The target is a DNA-binding transcriptional regulator of the MarR family from Acetobacteraceae, and the sequence used here may be one domain of it. MarR-family proteins are best known for binding DNA to control which genes are read.

Target sequence: MSRTPSQDPSAPSAAVEEDDAPIARGATKGPLDDRLGFWLRLAQMTAFDMFNQAMSPLSLTPGRLGALLLIEAGTARRQTDLAEALRVKPPNMAVLLGGLEQEGLIRRVEDARNRRANILRLTPAGRALLRKAREREAAMETELASGLDATERAALITALRRIAERR

The site combines a helical stretch running from P124 to R134, strand residues R107, E110, I119 and R121, and loop residues that include T75, D111, A112, R113 and T123. E72, on another helix, sits at the edge. The dominant feature is positive charge, from R107, R113, R121, R127, R131, K132 and R134. Acidic E72, E110 and D111 interrupt it, and P124, A125, A128 and I119 offer small patches without charge.

The binder is a 63-residue miniprotein that meets this surface with two helices.

Starting design: MSEEKIEKLEIIAEDIKESIQYFQKQLEEAIKSGNPAKIKEAVKDFIGNIEDLAEEAIRVLEE

Here is the predicted structure of the unmutated complex.
Amino acid sequence: MSRTPSQDPSAPSAAVEEDDAPIARGATKGPLDDRLGFWLRLAQMTAFDMFNQAMSPLSLTPGRLGALLLIEAGTARRQTDLAEALRVKPPNMAVLLGGLEQEGLIRRVEDARNRRANILRLTPAGRALLRKAREREAAMETELASGLDATERAALITALRRIAERR
Amino acid sequence: MSEEKIEKLEIIAEDIKESIQYFQKQLEEAIKSGNPAKIKEAVKDFIGNIEDLAEEAIRVLEE
């Protein structure tokens, strides 16, 4: 509630009219029924809730999962690279990475080519955790798409990519 | 072969060594627990870790 979408007036949906029966719950056809932006917002909120439910048994927030994925990919190997990629302020990134290290999920490796810098690597436990996360994400993705046939799913992805890639 | 690629391969080799040590520790703990599911989990995690690291090593060679 204090961080979230319920009836919190801080929610970005302030432009959406509210009544006692939220549109997503009541299947109402009101004036928002043909508005692309309205349905995109509701679909994103649903997908985000499903993500959080899928990842809670692993204690993975989006920030923690994002950090582990970037470390695995090797494209952001240092703490400053991760902070920039995730748009997290340096002190907050230090706290996040410190927690991952304390949990035995990552380790710091001295950069042989620049001994003043450390490279972040996954531990074996961290790699195992990410594989479990990918399994849960795949199951979540199947559930999210369960009301769509293969043609509808492909068309939706194509449309969403076109919208997301606009600059 | 570039010095950067050699460094990456050496880090991967160290991660493989760590994965073997981690597997040995997990297997020992699983046996002491008497829980067959923990043994299976330790083997699955080890196989997955080695597969991931082997794929990474191949990608470094193909860069």

In the starting model, helix 1 places E4, D15 and E18 near target arginines, with I11 and Y22 adding less polar contacts. Helix 2 contributes E41, D45, N49, D52, L53 and E56. No laboratory test stands behind any of this: the structures and every stated effect on binding come from a structure prediction model.

### Candidate 1: K8→R + S19→N

Both substitutions were on helix 1. K8 had no lasting contact with the target, and S19 only grazed the target's P124. K8→R kept the positive charge, while S19→N exchanged one small polar side chain for a slightly larger one.

The pair was predicted to strengthen binding, so both were carried forward. The contacts don't explain why. R8 still had no lasting partner, N19 still only grazed P124, and E4 even lost its salt bridge with the target's R113.

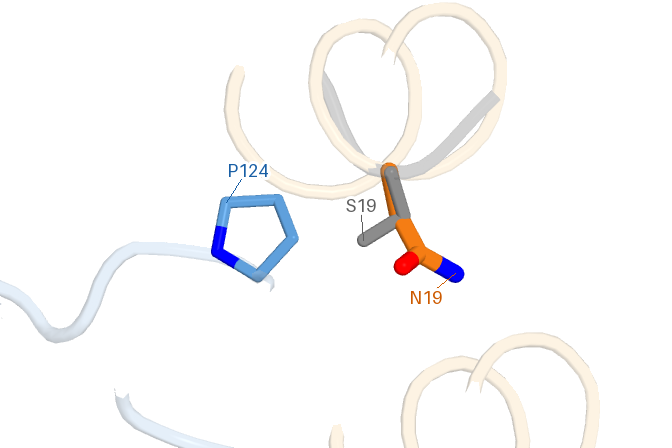
The S19→N substitution beside the target's P124, with the old side chain in gray, the new one in orange and the target in blue. These views use one predicted model apiece and draw its polar contacts as dashes; the text counts only contacts that most of the models share.

### Candidate 2: I12→L + E14→R + N49→Q

I12 and E14, on helix 1, made only light contact with the target's R121 and R107. N49, on helix 2, did more: its side chain hydrogen-bonded to the backbone of P124 and to R131, and it rested against R127.

This candidate was expected to reduce affinity, and the best design so far stayed in place. Q49 kept the bond to P124's backbone and touched P124 and R127, but the bond to R131 was gone, as was the one from D45's backbone to R131. L12 still made light contact with R121, and R14 with R107 and V109. E14→R also put a positive charge near R107, which may have hurt, though the three changes can't be separated.

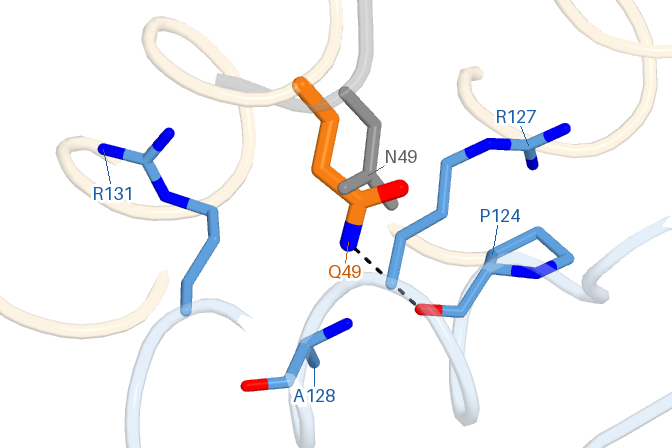
The N49→Q substitution near the target's P124, R127, A128 and R131.

### Candidate 3: D15→H + Y22→W

D15, in the middle of helix 1, formed salt bridges with three target arginines, R107, R121 and R127. Y22, further along the same helix, lay against P124 and A125. One substitution altered a charged position, and the other swapped one aromatic ring for a larger one.

The model predicted weaker binding, and neither change was kept. H15 reached only R121, through a hydrogen bond and close contact, while W22 still covered P124 and A125. E18 gained a salt bridge with R121 and D45 one with K132, but I11 lost its contact with R121. A likely reason is that histidine lacks aspartate's full negative charge, which had served three arginines.

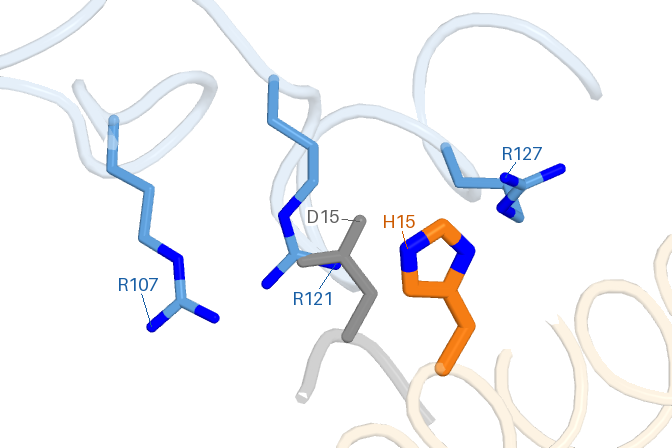
The D15→H substitution among the target's R107, R121 and R127.

### Candidate 4: E4→R + L53→E

In the best design so far, E4 formed a salt bridge with the target's R77, near the start of helix 1. L53, on helix 2, rested against R127. The first substitution reversed a charge, and the second introduced one.

Together they were predicted to weaken binding greatly, and were dropped. The model could not place this binder with confidence, so there are no new contacts to read. E4→R would set a positive charge facing R77, a plausible cause of trouble. L53→E is harder to judge, since an acid near R127 might have been expected to suit it.

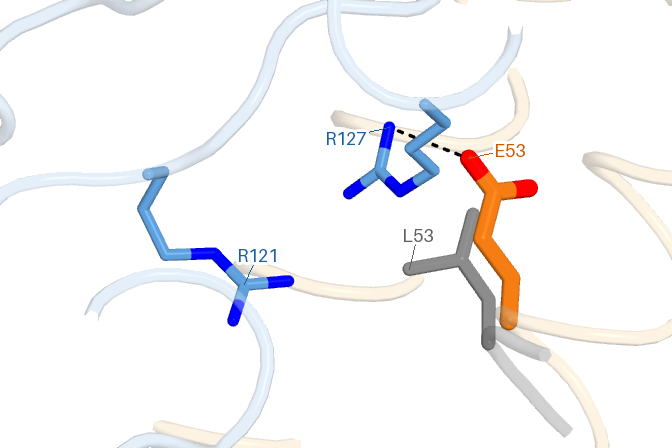
The L53→E substitution near the target's R121 and R127.

### Candidate 5: E7→R + D15→L + E18→R

All three positions were acidic and on helix 1. E7 sat uncomfortably near the target's D111 while touching R113. D15 held its salt bridges with R107, R121 and R127, and E18 paired with R107 and also touched P124.

A large predicted loss followed, and the best design so far was unchanged. The binder again had no reliable placement. The likely reason is charge: the substitutions removed three acids and added two arginines opposite a surface already crowded with them. Any benefit from R7 near D111 can't be seen in this combination.

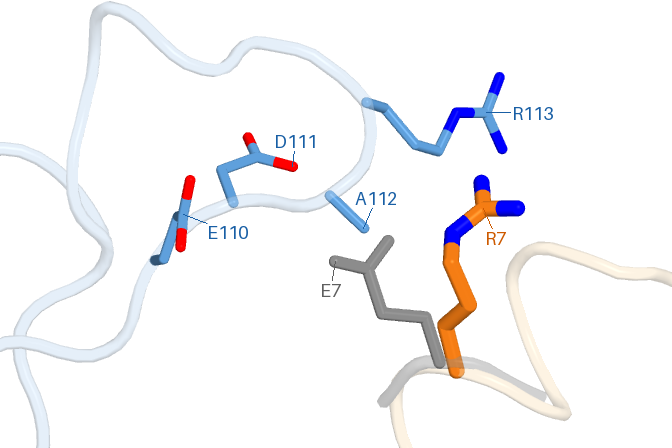
The E7→R substitution, laid onto the earlier design's pose, near the target's E110, D111, A112 and R113.

### Candidate 6: D15→A + E56→M

This candidate altered an acid on each helix. D15 bridged R107, R121 and R127 from helix 1, and E56 formed a salt bridge with R121 from helix 2. Both replacements were uncharged, one small and one long.

The pair was expected to hurt badly and went no further. No trustworthy interface was modelled, so the inference rests on what was removed: without either acid, R121 would lose two charged partners at once.

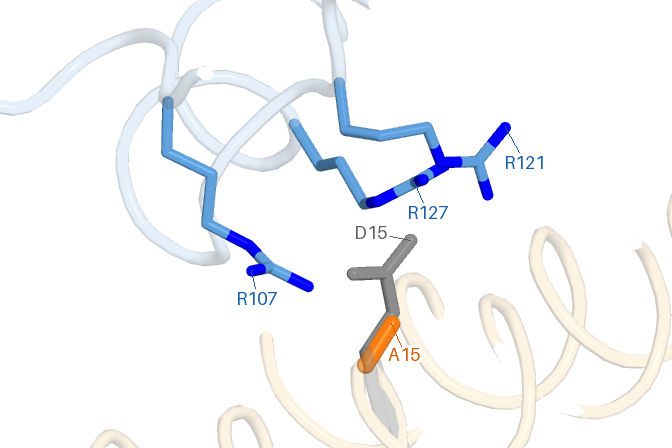
The D15→A substitution, laid onto the earlier design's pose, near the target's R107, R121 and R127.

### Candidate 7: I11→D + G48→E

I11, on helix 1, lay against the target's V109 and R121. G48, on helix 2, has no side chain beyond a hydrogen, and its backbone hydrogen-bonded to R131. Both substitutions brought in an acid, on a surface rich in arginine.

Even so, affinity was predicted to fall sharply, and the earlier residues stayed. The model gave no dependable pose. Aspartate is a poor match for nonpolar V109, and glutamate is far bulkier than glycine; either could be responsible.

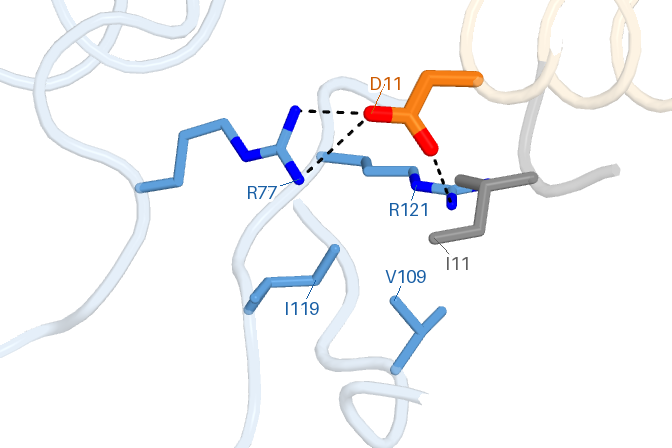
The I11→D substitution near the target's R77, V109, I119 and R121.

### Candidate 8: D15→W + E18→H

These neighbors on helix 1 shared R107. D15 also bridged R121 and R127, while E18 touched P124 as well. The substitutions offered two ring-bearing side chains in place of two acids.

Binding was predicted to be much weaker, leaving the best design so far as it was. With no confident placement, W15 and H18 can't be assigned contacts. The probable reason is the lost negative charge, which aromatic surface would not replace next to three arginines.

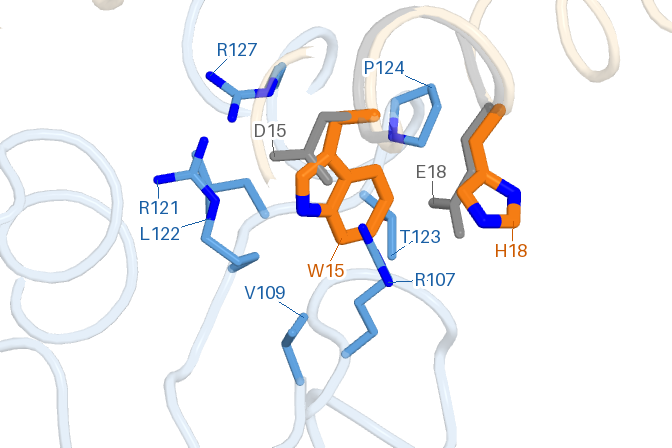
The D15→W and E18→H substitutions, laid onto the earlier design's pose, near the target's R107, V109, R121, L122, T123, P124 and R127.

### Candidate 9: E3→G + E7→D + I12→F

These three helix 1 positions had modest roles. E3 brushed R113, E7 sat near like-charged D111 while touching R113, and I12 made slight contact with R121. E7→D preserved the charge on a shorter side chain, E3→G removed a side chain, and I12→F added an aromatic ring.

The model predicted a large loss, and all three were set aside. It found no reliable pose, and the light earlier contacts don't account for so big a drop. Glycine's tendency to loosen helices is one possibility, but nothing here isolates it.

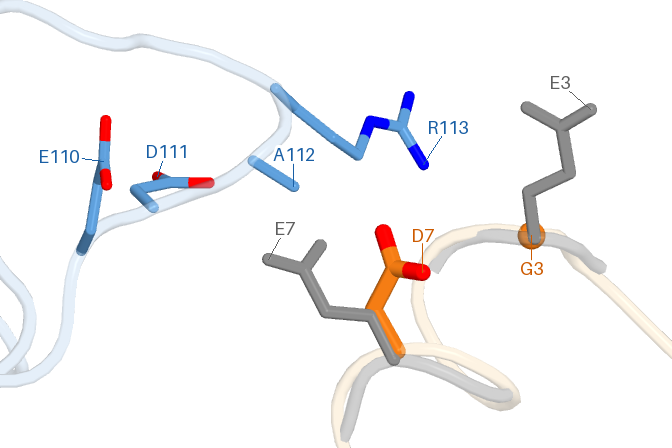
The E7→D and E3→G substitutions, laid onto the earlier design's pose, near the target's E110, D111, A112 and R113.

### Candidate 10: E18→K + G48→E + D52→E

E18 paired with R107 and touched P124. On helix 2, G48's backbone bonded to R131, and D52 formed a salt bridge with R131 despite lying near like-charged E72. The substitutions reversed one charge, added another and lengthened a third side chain.

The combination was expected to reduce affinity greatly, and was not adopted. The interface did gain charged pairs, E48 with R131 and E52 with both R127 and R131. But the binder shifted on the target, D15 lost its bridge to R127, and K18 now sat beside R107. That clash of positive charges is a likely contributor.

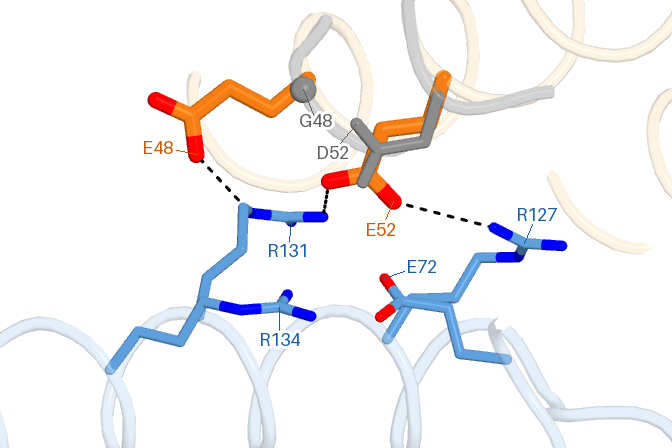
The D52→E and G48→E substitutions near the target's E72, R127, R131 and R134.

### Candidate 11: E18→W + Y22→L

Both positions face the P124 end of the site from helix 1. E18 combined a salt bridge to R107 with contact at P124, and Y22 covered P124 and A125. Here an acid became a large aromatic, and an aromatic became a smaller nonpolar residue.

A predicted loss kept the best design so far in place. W18 spread over R107, T123 and P124, and N19 moved against P124, yet L22 no longer reached A125. More nonpolar contact at position 18 probably did not make up for the missing charge beside R107.

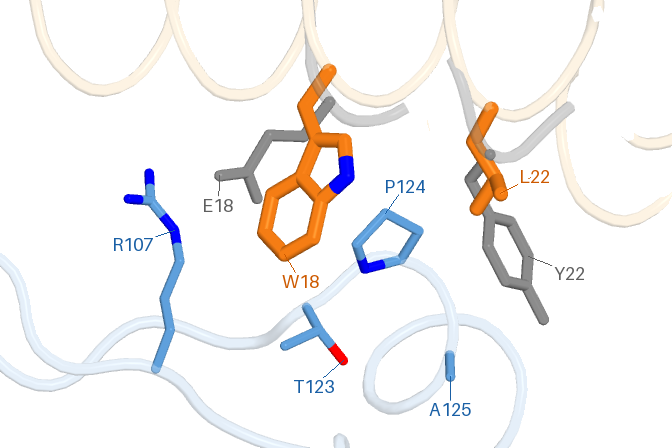
The E18→W and Y22→L substitutions near the target's R107, T123, P124 and A125.

### Candidate 12: E4→D + E7→F

E4 held a salt bridge with the target's R77. E7 touched R113 but lay close to D111, acid against acid. The first substitution kept the charge on a shorter side chain, and the second replaced a charge with an aromatic ring.

This pair was predicted to strengthen binding, and both residues were carried forward. D4 bridged R77 and R113, while F7 lay against D111, R113 and I119. Relief of the repulsion at D111, with new nonpolar contact at I119, is a reasonable explanation, though the two substitutions were never separated. There were costs too: E18 touched R107 less closely, and D45's backbone lost its bond to R131.

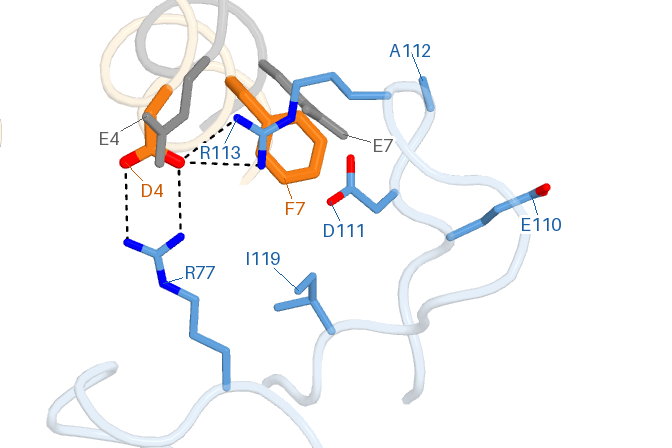
The E7→F and E4→D substitutions near the target's R77, E110, D111, A112, R113 and I119.

### Candidate 13: E18→D + L53→M

E18 still had its salt bridge with R107 and its contact with P124, and L53 still rested against R127. Both substitutions were conservative: a shorter acid, and a more flexible nonpolar side chain.

They were nonetheless predicted to weaken binding by a wide margin, and were not kept. D18 barely met P124 and lost R107 altogether, whereas M53 still touched R127. Nearby, F23 gained contact with P124 and A128, but N49 lost its hold on P124's backbone and on R127. Aspartate's shorter reach may explain the lost salt bridge.

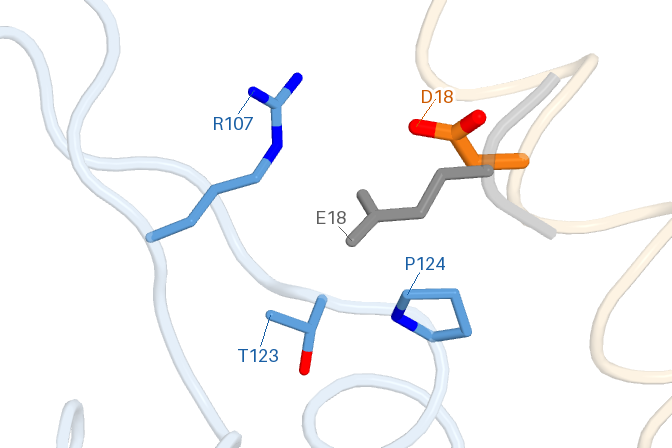
The E18→D substitution near the target's R107, T123 and P124.

### Candidate 14: S33→A + V43→A + D52→E

S33 and V43 had no lasting contact with the target. D52, on helix 2, bridged R131 and R134 while lying near E72. Two substitutions therefore fell outside the interface, and the third lengthened an acid within it.

The model predicted a gain, and all three became part of the best design so far. E52 now bridged R127 and R131 and rested against R127, giving up R134. D45's backbone bond to R131 returned, and E18 again lay against R107, though E56 lost a bridge to R127. Glutamate's extra length may help it serve R127, but the two alanines could also have contributed in ways the contacts don't show.

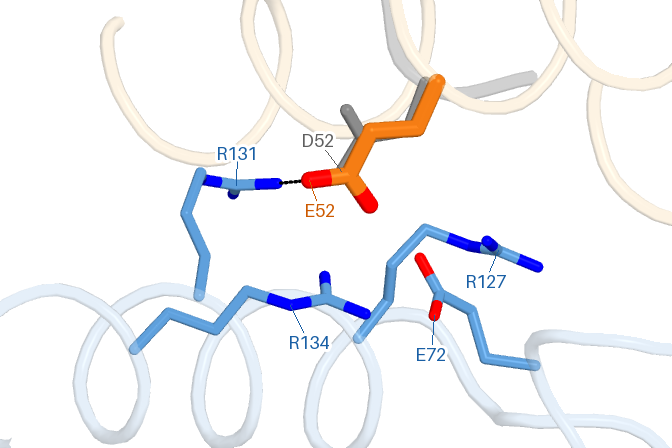
The D52→E substitution near the target's E72, R127, R131 and R134.

### Candidate 15: E18→R + E56→D

E18 paired with R107 and touched P124. E56, on helix 2, bridged R121 and hydrogen-bonded to T75. One substitution reversed a charge, and the other merely shortened an acid.

Affinity was expected to drop steeply, so the glutamates remained. R18 sat against R107 with matching charge, which probably hurt. D56 switched to a salt bridge with R127, losing both R121 and T75, and D4 let go of R113.

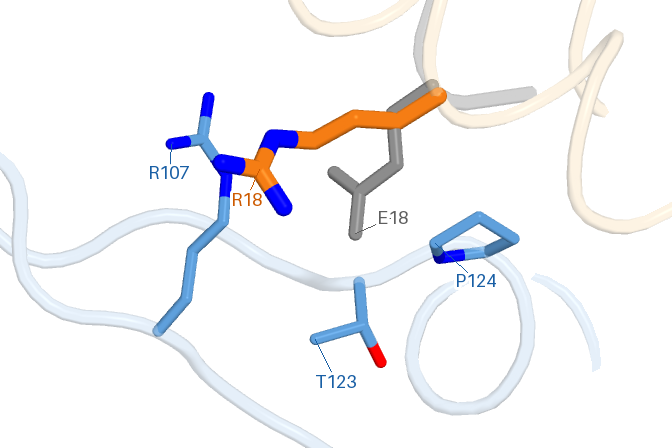
The E18→R substitution near the target's R107, T123 and P124.

### Candidate 16: I11→Q + E18→N

I11 lay against the target's I119 and R121, and E18 kept its roles at R107 and P124. Both substitutions introduced uncharged, polar amides.

The result was a large predicted loss, and neither was retained. Q11 formed a hydrogen bond with R107 and touched V109, but left I119 and R121. N18 only skimmed R107 and P124. Losing nonpolar contact at one position and negative charge at the other fits the result, without showing which mattered more.

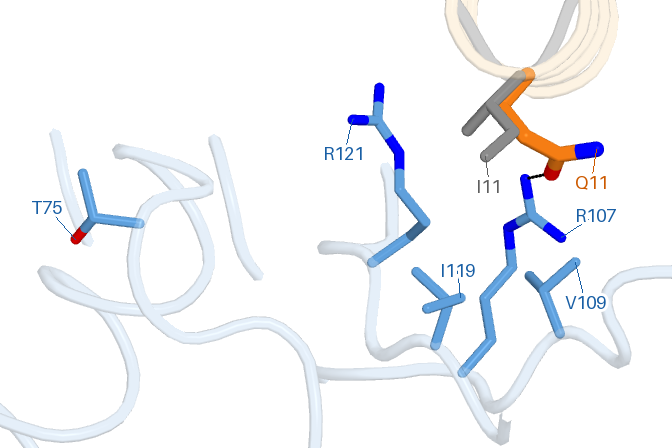
The I11→Q substitution near the target's T75, R107, V109, I119 and R121.

### Candidate 17: F7→I + E56→L

F7 lay against D111, R113 and I119. E56 bridged R121 and hydrogen-bonded to T75. The substitutions traded an aromatic for a smaller nonpolar residue, and an acid for a nonpolar one.

Together they were predicted to hurt binding severely, and the best design so far stood. I7 made only faint contact with R113, and L56 had no lasting contact at all. D45 gained a bridge to K132, but D4 lost R113, I11 lost R121 and D15 lost R107. Isoleucine's smaller surface and leucine's lack of charge are both plausible causes.

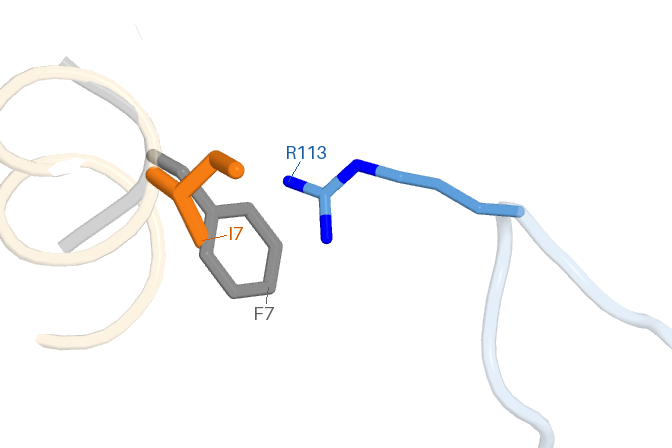
The F7→I substitution near the target's R113, with the old binder laid onto the new pose.

### Candidate 18: D15→P + Y22→F

D15 now bridged R107 and R121, and Y22 still lay against P124 and A125. The first substitution put proline in the middle of helix 1; the second removed only tyrosine's hydroxyl group.

Binding was predicted to be far weaker, and the best design so far was left unchanged. The model offered no confident pose. Proline tends to disrupt helices and carries no charge, so it is the likelier culprit, but the effect of Y22→F alone remains unknown.

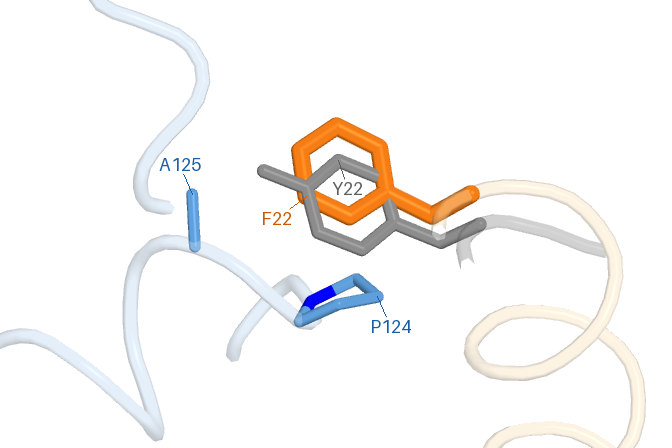
The Y22→F substitution near the target's P124 and A125.

### What this target wants from a binder

The overall best design was the one reached with candidate 14. It carries E4→D, E7→F, K8→R, S19→N, S33→A, V43→A and D52→E, and is predicted to bind far more strongly than the starting design.

Final design: MSEDKIFRLEIIAEDIKENIQYFQKQLEEAIKAGNPAKIKEAAKDFIGNIEELAEEAIRVLEE

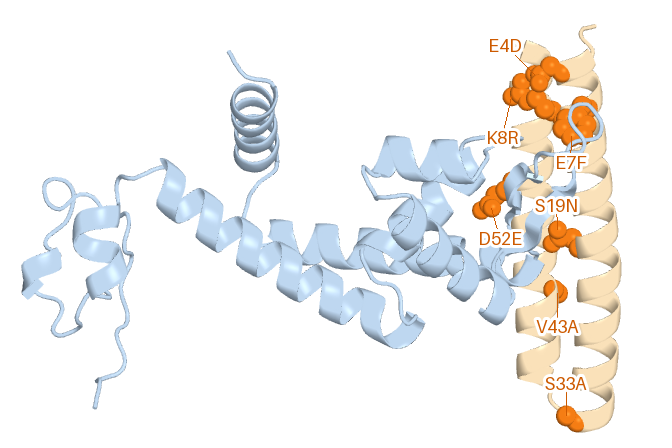
The whole final complex, with the target in pale blue, the binder in pale orange and the side chains that differ from the start as orange spheres.

Above all, the predictions favor well-placed negative charge. On helix 1, D15 faces R107 and R121, and E18 faces R107. Every replacement tried at either position came with a predicted loss, whether positive, polar, aromatic or nonpolar, and even the shorter acid at 18 did. On helix 2, E56 serves R121 and T75, and each change there also accompanied a large predicted loss. All of these were combinations, so the pattern is stronger than any single case. Position 4 also seems to suit an acid, with D4 near R113.

Length matters as well as charge. Glutamate at 52 reaches R127 and R131, but D52→E appeared in one candidate predicted to be better and one predicted to be far worse, so its value depends on what surrounds it. Extra acids aren't automatically useful either: G48→E featured in two large predicted losses, one of them despite a new salt bridge.

Between the charges, the predictions favor nonpolar contact. Phenylalanine at 7 suits the patch around D111, R113 and I119 better, it seems, than the original glutamate. I11 belongs against I119 and R121, and Y22 against P124 and A125. On helix 2, L53 covers R127, and N49 ties together P124's backbone, R127 and R131.

What to avoid is clearest for positive charge facing the arginines, especially at position 18. Loss of the acid at 15 and polar replacements at 11 also look unpromising, though none was tested alone.